# A nanobody against a Microvirga DUF6894 protein

A glycine sits between two leucines, flanked by acidic residues, in a loop of the DUF6894 domain-containing protein from Microvirga. That loop and the neighbouring helix and strands form our site. Structures and outcomes here are computed rather than measured, so every effect on binding is a prediction.

The target sequence, possibly a single domain, is: MPLFFFHIRGVRQELSRDELGLEFPDVQTVYHETFCAARDIAIELTACGRSPRGCTIEVMNAAGELVFELPFSEALDHQIHHLLRRFLQ

The starting nanobody is: QVQLQESGGGLVQAGGSLRLSCAASGSISSTNRMGWYRQAPGKEREFVAAITSGGRTLYADSVKGRFTISRDNAKNTVYLQMNSLKPEDTAVYYCAVKENISGYLGYWGQGTQVTVSS

The two are predicted to dock like this:
């Protein structure tokens, strides 16, 4: 299975570097898992008094190429829009 | 909920060996990371070694070549073989399981004491 690396970048500095990586069957699965992880980490950062704003998970492949990146704000905004859509309907 | 139980700690003379084990119980994602951290009195907790469910490993420079991490995925159990032990290895050793794909969040064990006498 393809190998992916999950780095966390802050506003002007790296928050976490993934030197191990994890194997997933495809990019769609990785994207879904990354979305859930971004939400969870943003909640924990907020609980520790840190803003998740401007922070991003960068997903790299084994060749060192960027597959995609997911800003924490995007993960949070999507959840809020989903809840509002259900509530207003 | 995940529960972690470490075992295998104890007192050993310098140059000796110990094997730590940590069994994870509860519902765990099939894709995860398990590892070992340690904390000596008055010091911050430090990374020792980690292994992924796919078998990839990482070691702290201070233990590389002396410690070997391994796992049994069927039992969700991680092992740390510690050889050529030094007094500086004296610490409480903690098992960790990290299910968040970034390795940022996870579960911790209660710790097991390792004491290396000179």
């Amino acid at each position: 299975m393809p190998l992916f690396f999950f780095h966390i970048r802050g506003v002007r500095q790296e928050l976490s570097r993934d030197e191990l990586g994890l194997e997933f069957p495809d990019v769609q699965t990785v994207y879904h898992e990354t979305f859930c992880a971004a939400r969870d980490i943003a909640i924990e950062l907020t609980a520790c008094g840190r803003s998740p704003r401007g922070c991003t998970i960068e997903v790299m492949n084994a060749a060192g190429e960027l597959v995609f990146e997911l800003p924490f704000s995007e993960a949070l905004d999507h959840q809020i829009h989903h809840l509002l859509r259900r509530f207003l309907q | 909920q995940v529960q972690l139980q470490e075992s295998g700690g104890g007192l050993v003379q310098a140059g000796g060996s110990l094997r730590l084990s940590c069994a994870a119980s509860g519902s765990i994602s099939s894709t995860n990371r398990m590892g070992w951290y340690r904390q000596a009195p008055g010091k911050e907790r430090e990374f020792v070694a980690a292994i992924t469910s796919g078998g990839r490993t990482l070691y702290a420079d201070s233990v590389k070549g002396r410690f070997t991490i391994s796992r049994d995925n069927a039992k969700n159990t991680v092992y740390l073989q510690m050889n050529s032990l030094k007094p500086e290895d004296t610490a409480v050793y903690y098992c960790a399981v990290k299910e968040n794909i970034s390795g940022y969040l996870g579960y911790w064990g209660q710790g097991t004491q390792v004491t290396v006498s000179s």

Numbering is sequential along each chain, not by antibody convention. Initially, the binder's CDR1 and CDR2 lie against the target's Asp18–Phe24 loop, while CDR3 reaches the helix and strands. Each candidate is built on and compared with the incumbent, the best design so far.

## Around the acidic loop

Asparagine in place of Thr31, with glutamate in place of Leu58, gets a favorable predicted call and becomes the incumbent. Asn31 trades packing on the target's Leu22 and Phe24 for a hydrogen bond to its Glu23 backbone, while Glu58 largely leaves the interface. The pose shifts: the binder's Arg33 gives up a salt bridge to target Asp18 and bonds to the Leu20 backbone, and framework Tyr37 bonds to the Glu19 backbone. Neither mutation can take sole credit.

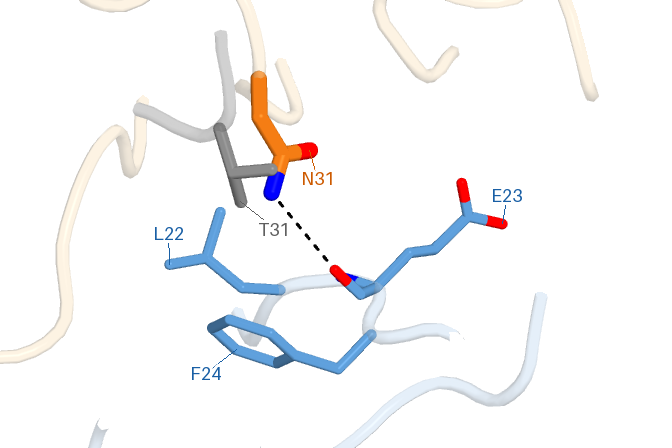
Asparagine in place of Thr31 near target Leu22, Glu23 and Phe24, with the old side chain gray, the new orange and the target blue. Here and below, any dashes link polar atoms that lie close in one sampled model; the description keeps to bonds found in a majority of the models.

The modelled effect of serine in place of both Gly54 and Arg56 is positive, and both are carried forward. Ser54 gains a hydrogen bond to target Glu23, while position 56 surrenders its salt bridge to that residue and its bond to the Met1 backbone. A small hydroxyl apparently serves this carboxylate well enough.

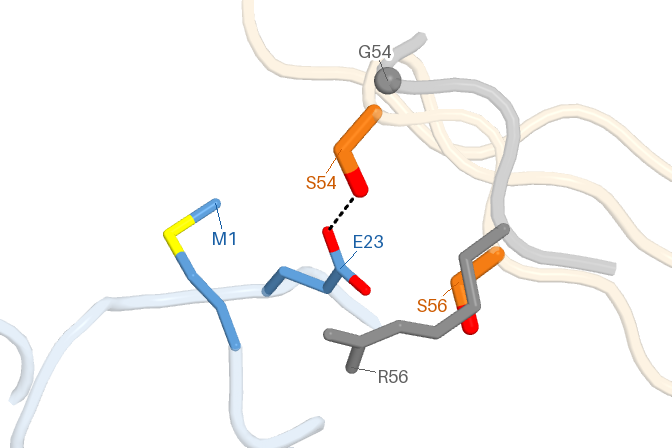
Serine in place of Gly54 and Arg56, with target Met1 and Glu23.

Consider phenylalanine in place of Arg33, with arginine in place of Ser56, which is expected to worsen binding greatly. No reliable pose emerges. Arginine at 56 was compatible with docking earlier, so suspicion falls on Phe33, whose ring cannot supply the hydrogen bond to the target's Leu20 backbone.

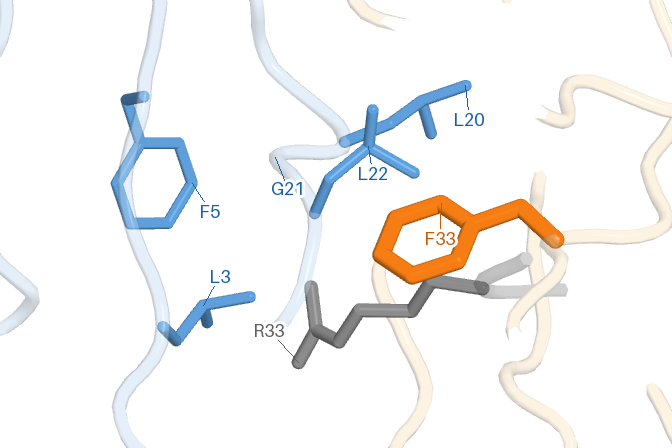
Phenylalanine in place of Arg33, with target Leu3, Leu20 and Gly21.

Predicted binding with valine in place of Asn31 and phenylalanine in place of Lys98 is far weaker than the incumbent's. The docking is again uncertain. Lys98 normally lies along the target's Leu20, Gly21 and Leu22 and forms a salt bridge with Asp18. Phenylalanine has no charge to offer, and valine lacks Asn31's hydrogen-bonding amide.

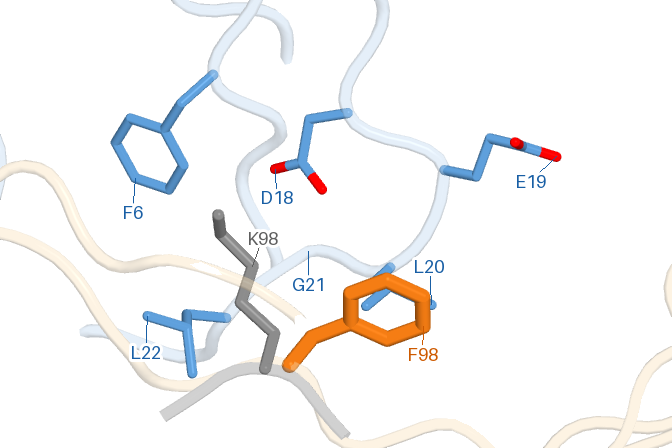
Phenylalanine in place of Lys98, laid onto the earlier pose beside target Asp18 through Leu22.

Isoleucine in place of Asn32, with tyrosine in place of Lys98, draws a strongly unfavorable prediction. This pair also fails to settle on the target. Asn32 only grazed target Leu22, so losing lysine is the likelier cause: a hydroxyl on the ring does not restore the charge.

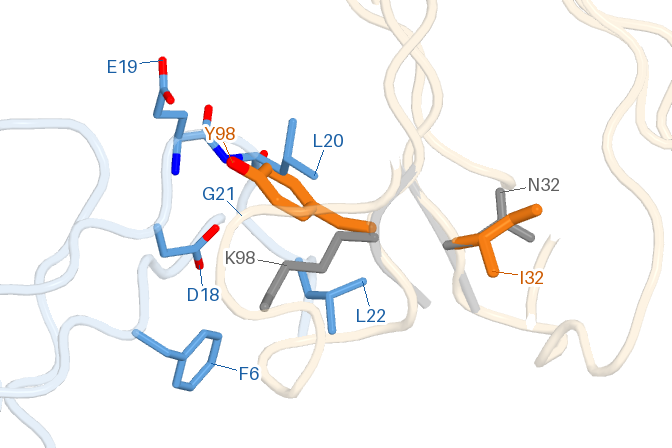
Tyrosine in place of Lys98 and isoleucine in place of Asn32, laid onto the earlier pose near target Asp18 through Leu22.

The computed effect of glutamate in place of Arg33 and serine in place of Glu99 is strongly negative. Glu33 packs along the loop but loses the backbone bond and sits near the target's Glu23, where repulsion is plausible. Framework Arg45 also loses its salt bridge to target Glu19, while position 99 stays peripheral.

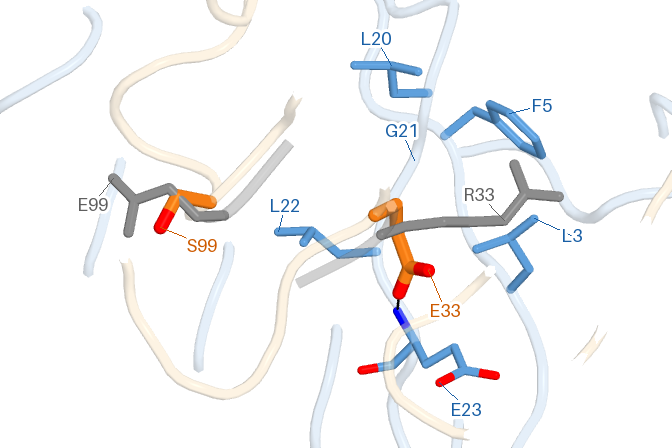
Glutamate in place of Arg33 and serine in place of Glu99, with target Leu20 through Glu23.

## CDR3 and the flanking loops

Consider leucine in place of Glu58 and asparagine in place of Tyr104, which should, by prediction, weaken binding considerably. Leu58 finds the target's Phe5, but Asn104 abandons the tyrosine's packing on Ile8 and Ser16 and merely brushes Glu44. The binder's Tyr37 and Ala96 also lose loop contacts. Asparagine is probably too small to replace the ring.

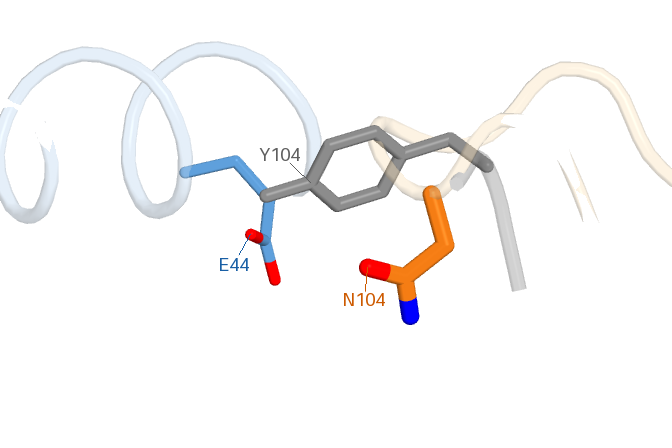
Asparagine in place of Tyr104 near target Glu44, with the old binder laid onto the new pose.

Binding with valine in place of Glu99 and asparagine in place of Gly103 is predicted to be far stronger, making this the incumbent. The contacts do not explain it: position 99 still just grazes target Leu22, and 103 has no lasting partner. Removing a negative charge near an acidic surface may help, as may restricting CDR3's flexibility, but both are inferences.

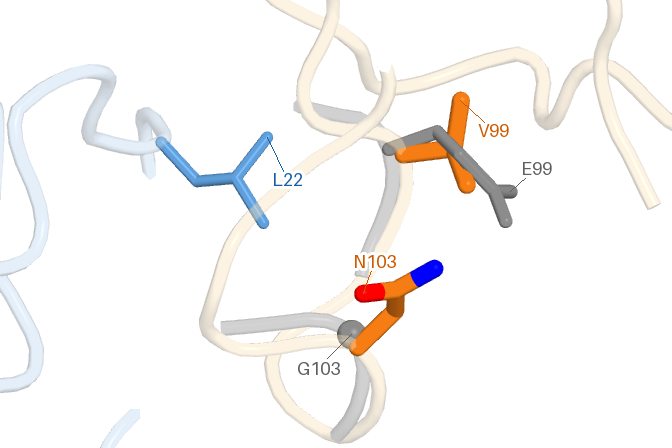
Valine in place of Glu99 and asparagine in place of Gly103, with target Leu22.

Tryptophan in place of Ser54, with threonine in place of Ser102, receives a very unfavorable computed call. In the incumbent, these serines hydrogen-bond to the target's Glu23 and Asp40 respectively. Trp54 only packs on Glu23, and Thr102 lies against Ile8 and Ile41 instead. The binder's Asn31 and Thr52 lose their bonds to Glu23 too, so added packing seems a poor exchange.

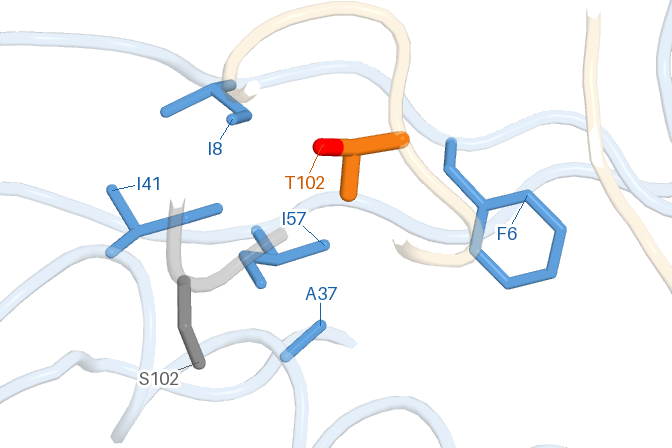
Threonine in place of Ser102 near target Ile8 and Ile41, with the old binder laid onto the new pose.

The predicted effect of threonine in place of Asn31 and glycine in place of Val99 is negative. Thr31 bonds to the target's Glu23 backbone and packs on that residue, so lost contact there is no explanation. Gly99 drifts clear of the target and may loosen CDR3, though the mutations cannot be separated.

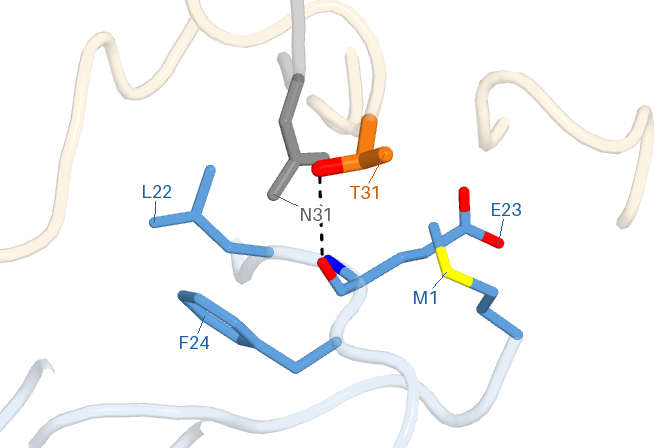
Threonine in place of Asn31, with target Leu22, Glu23 and Phe24.

Consider phenylalanine in place of Lys98 and glycine in place of Val99, a pair modelled to bind much less well. There is no dependable pose. Gly99 still allowed docking in the previous candidate, which points again to the loss of lysine and its salt bridge to target Asp18.

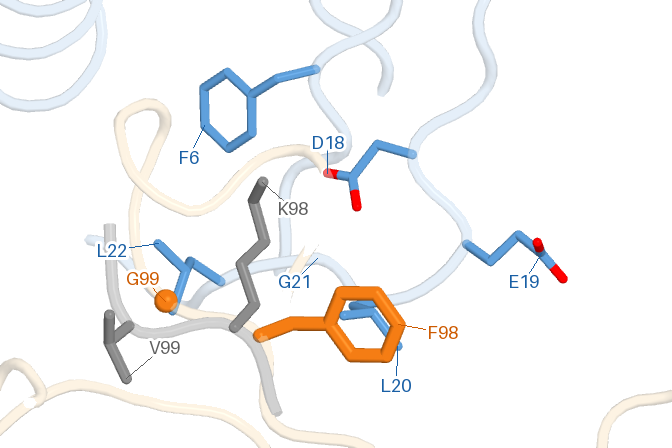
Phenylalanine in place of Lys98 and glycine in place of Val99, laid onto the earlier pose near target Asp18 through Leu22.

Predicted binding with threonine in place of Asn31 and lysine in place of Arg33 falls far below the incumbent's. Lys33 keeps the charge and the bond to the target's Leu20 backbone, but loses the packing on Leu3 and Gly21. Thr31 now barely reaches the loop. Arginine's broad, flat guanidinium may matter beyond its charge.

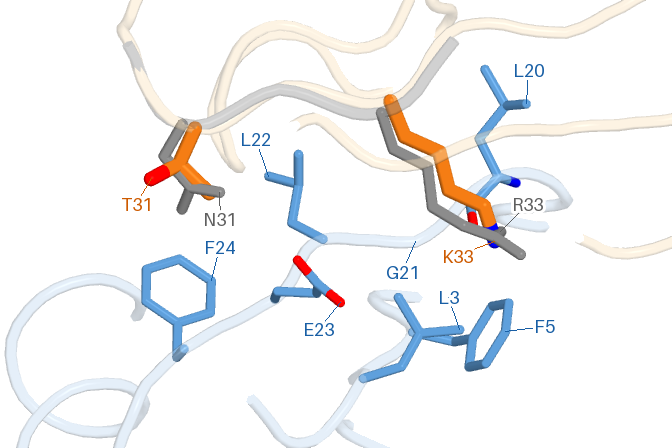
Lysine in place of Arg33 and threonine in place of Asn31, with target Leu3 and Leu20 through Glu23.

## The hydrophobic patch and the site's edges

Isoleucine in place of Asn100, with leucine in place of Ile101, is called strongly unfavorable in prediction. Position 100 remains marginal. Leu101 keeps the target's Phe6 and Ala37 and picks up Thr34, but lets go of Phe24 and Glu33. Since leucine and isoleucine are isomers, this suggests a patch sensitive to branching.

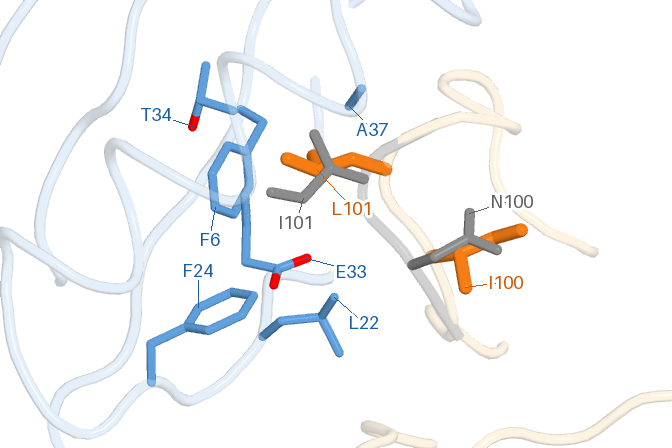
Leucine in place of Ile101 and isoleucine in place of Asn100, with target Phe6, Phe24, Glu33, Thr34 and Ala37.

The expected effect of arginine in place of Thr52 and phenylalanine in place of Tyr104 is sharply negative. Phe104 preserves the packing on target Ile8, Ser16 and Ile41. Arg52 gains a salt bridge to target Glu23, but the hydrogen bonds from Thr52 and Ser54 disappear. The long side chain may disrupt a close fit of small hydroxyls.

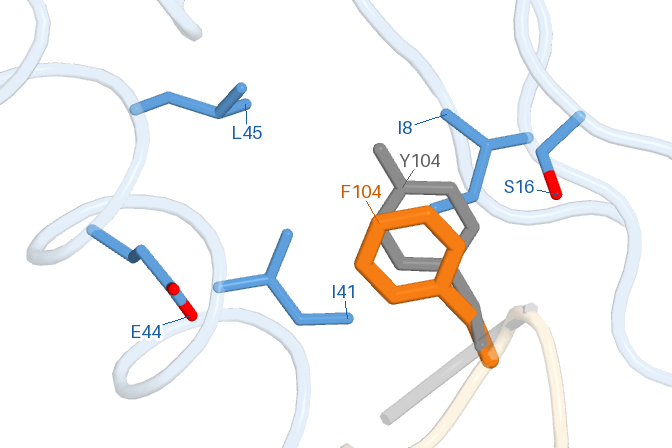
Phenylalanine in place of Tyr104, with target Ile8, Ser16 and Ile41.

Consider leucine in place of Ser56 and asparagine in place of Gly106, which tends to worsen modelled binding. Leu56 skims the target's Met1 and Glu23, and Asn106 skims Arg17 through Leu20, neither making firm contact. Framework Tyr37 loses its packing on target Leu20, perhaps because the added bulk nudges the loop away.

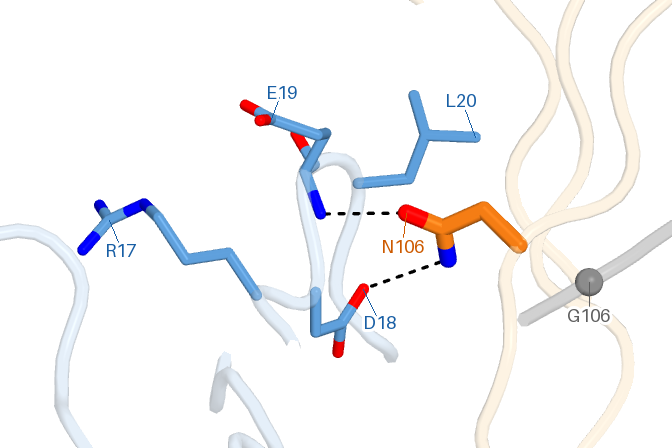
Asparagine in place of Gly106, with target Arg17 through Leu20.

Binding with tyrosine in place of Asn31 and leucine in place of Arg33 is computed to be much weaker. Tyr31 finds no stable partner, and Leu33 packs on target Leu20 without bonding to it. Both hydrogen bonds from CDR1 to the target backbone are gone, and the binder's Lys98 slips off Gly21.

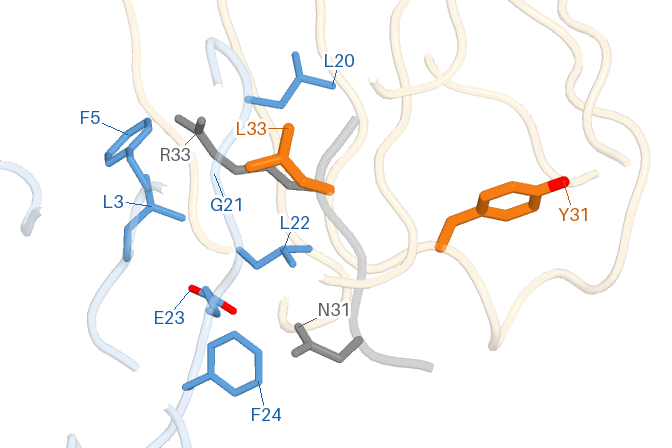
Leucine in place of Arg33 and tyrosine in place of Asn31, with target Leu3 and Leu20 through Phe24.

Alanine in place of Ser102, with phenylalanine in place of Tyr104, gets an unfavorable predicted call. Ala102 packs on the target's Asp40 and Ile41 but has no hydroxyl for the bond to Asp40. Phe104 keeps Ile8 and Ser16 and exchanges Ile41 for Glu44 and Leu45. Either missing hydroxyl could contribute.

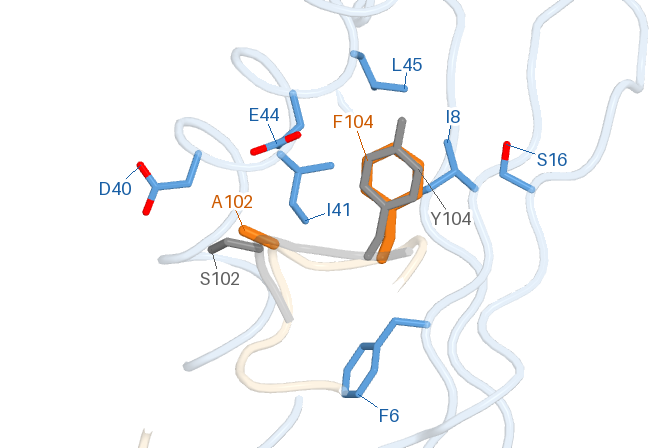
Phenylalanine in place of Tyr104 and alanine in place of Ser102, with target Ile8, Asp40, Ile41, Glu44 and Leu45.

The modelled effect of isoleucine in place of Thr52 and asparagine in place of Tyr104 is heavily negative. Ile52 packs on target Glu23 but cannot hydrogen-bond to it, and Ser54's bond goes too. Asn104 still touches target Ile8 and bonds to Ser16, but loses Ile41. The new polar contact apparently cannot offset these losses.

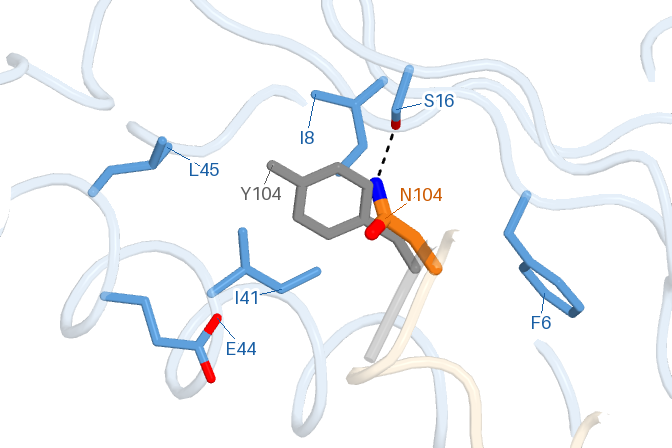
Asparagine in place of Tyr104, with target Ile8, Ser16 and Ile41.

## The whole interface

The best design carries Asn31, Ser54, Ser56, Glu58, Val99 and Asn103. It has a confidently modelled interface and is predicted to bind far better than the start.

Its sequence is: QVQLQESGGGLVQAGGSLRLSCAASGSISSNNRMGWYRQAPGKEREFVAAITSSGSTEYADSVKGRFTISRDNAKNTVYLQMNSLKPEDTAVYYCAVKVNISNYLGYWGQGTQVTVSS

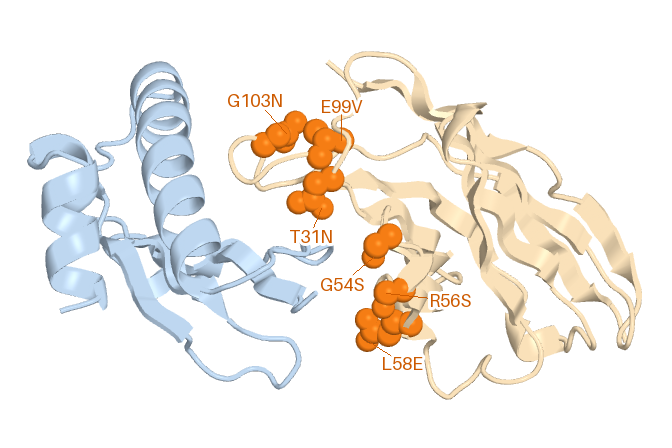
The final complex, with the target pale blue, the binder pale orange and the side chains that differ from the start as orange spheres.

Because mutations came in pairs, preferences at single positions are inferred. Along the target's acidic loop, the predictions favor lysine at binder position 98 for Asp18, arginine at 33 for the Leu20 backbone, and framework Tyr37 and Arg45 for Glu19. Target Glu23 suits small polar partners: Asn31 for its backbone, with Thr52 and Ser54 close by as hydrogen-bond donors.

On the helix and strands, they favor isoleucine at binder position 101 against Phe6, Phe24 and Ala37, serine at 102 for Asp40, and tyrosine at 104 across Ile8, Ser16 and Ile41. Val99 and Asn103 are worth keeping together despite making little contact. The predictions argue against aromatics at 33 or 98, acid at 33, bulk at 52 or 54, a small side chain at 104, and trading hydrogen bonds for hydrophobic packing.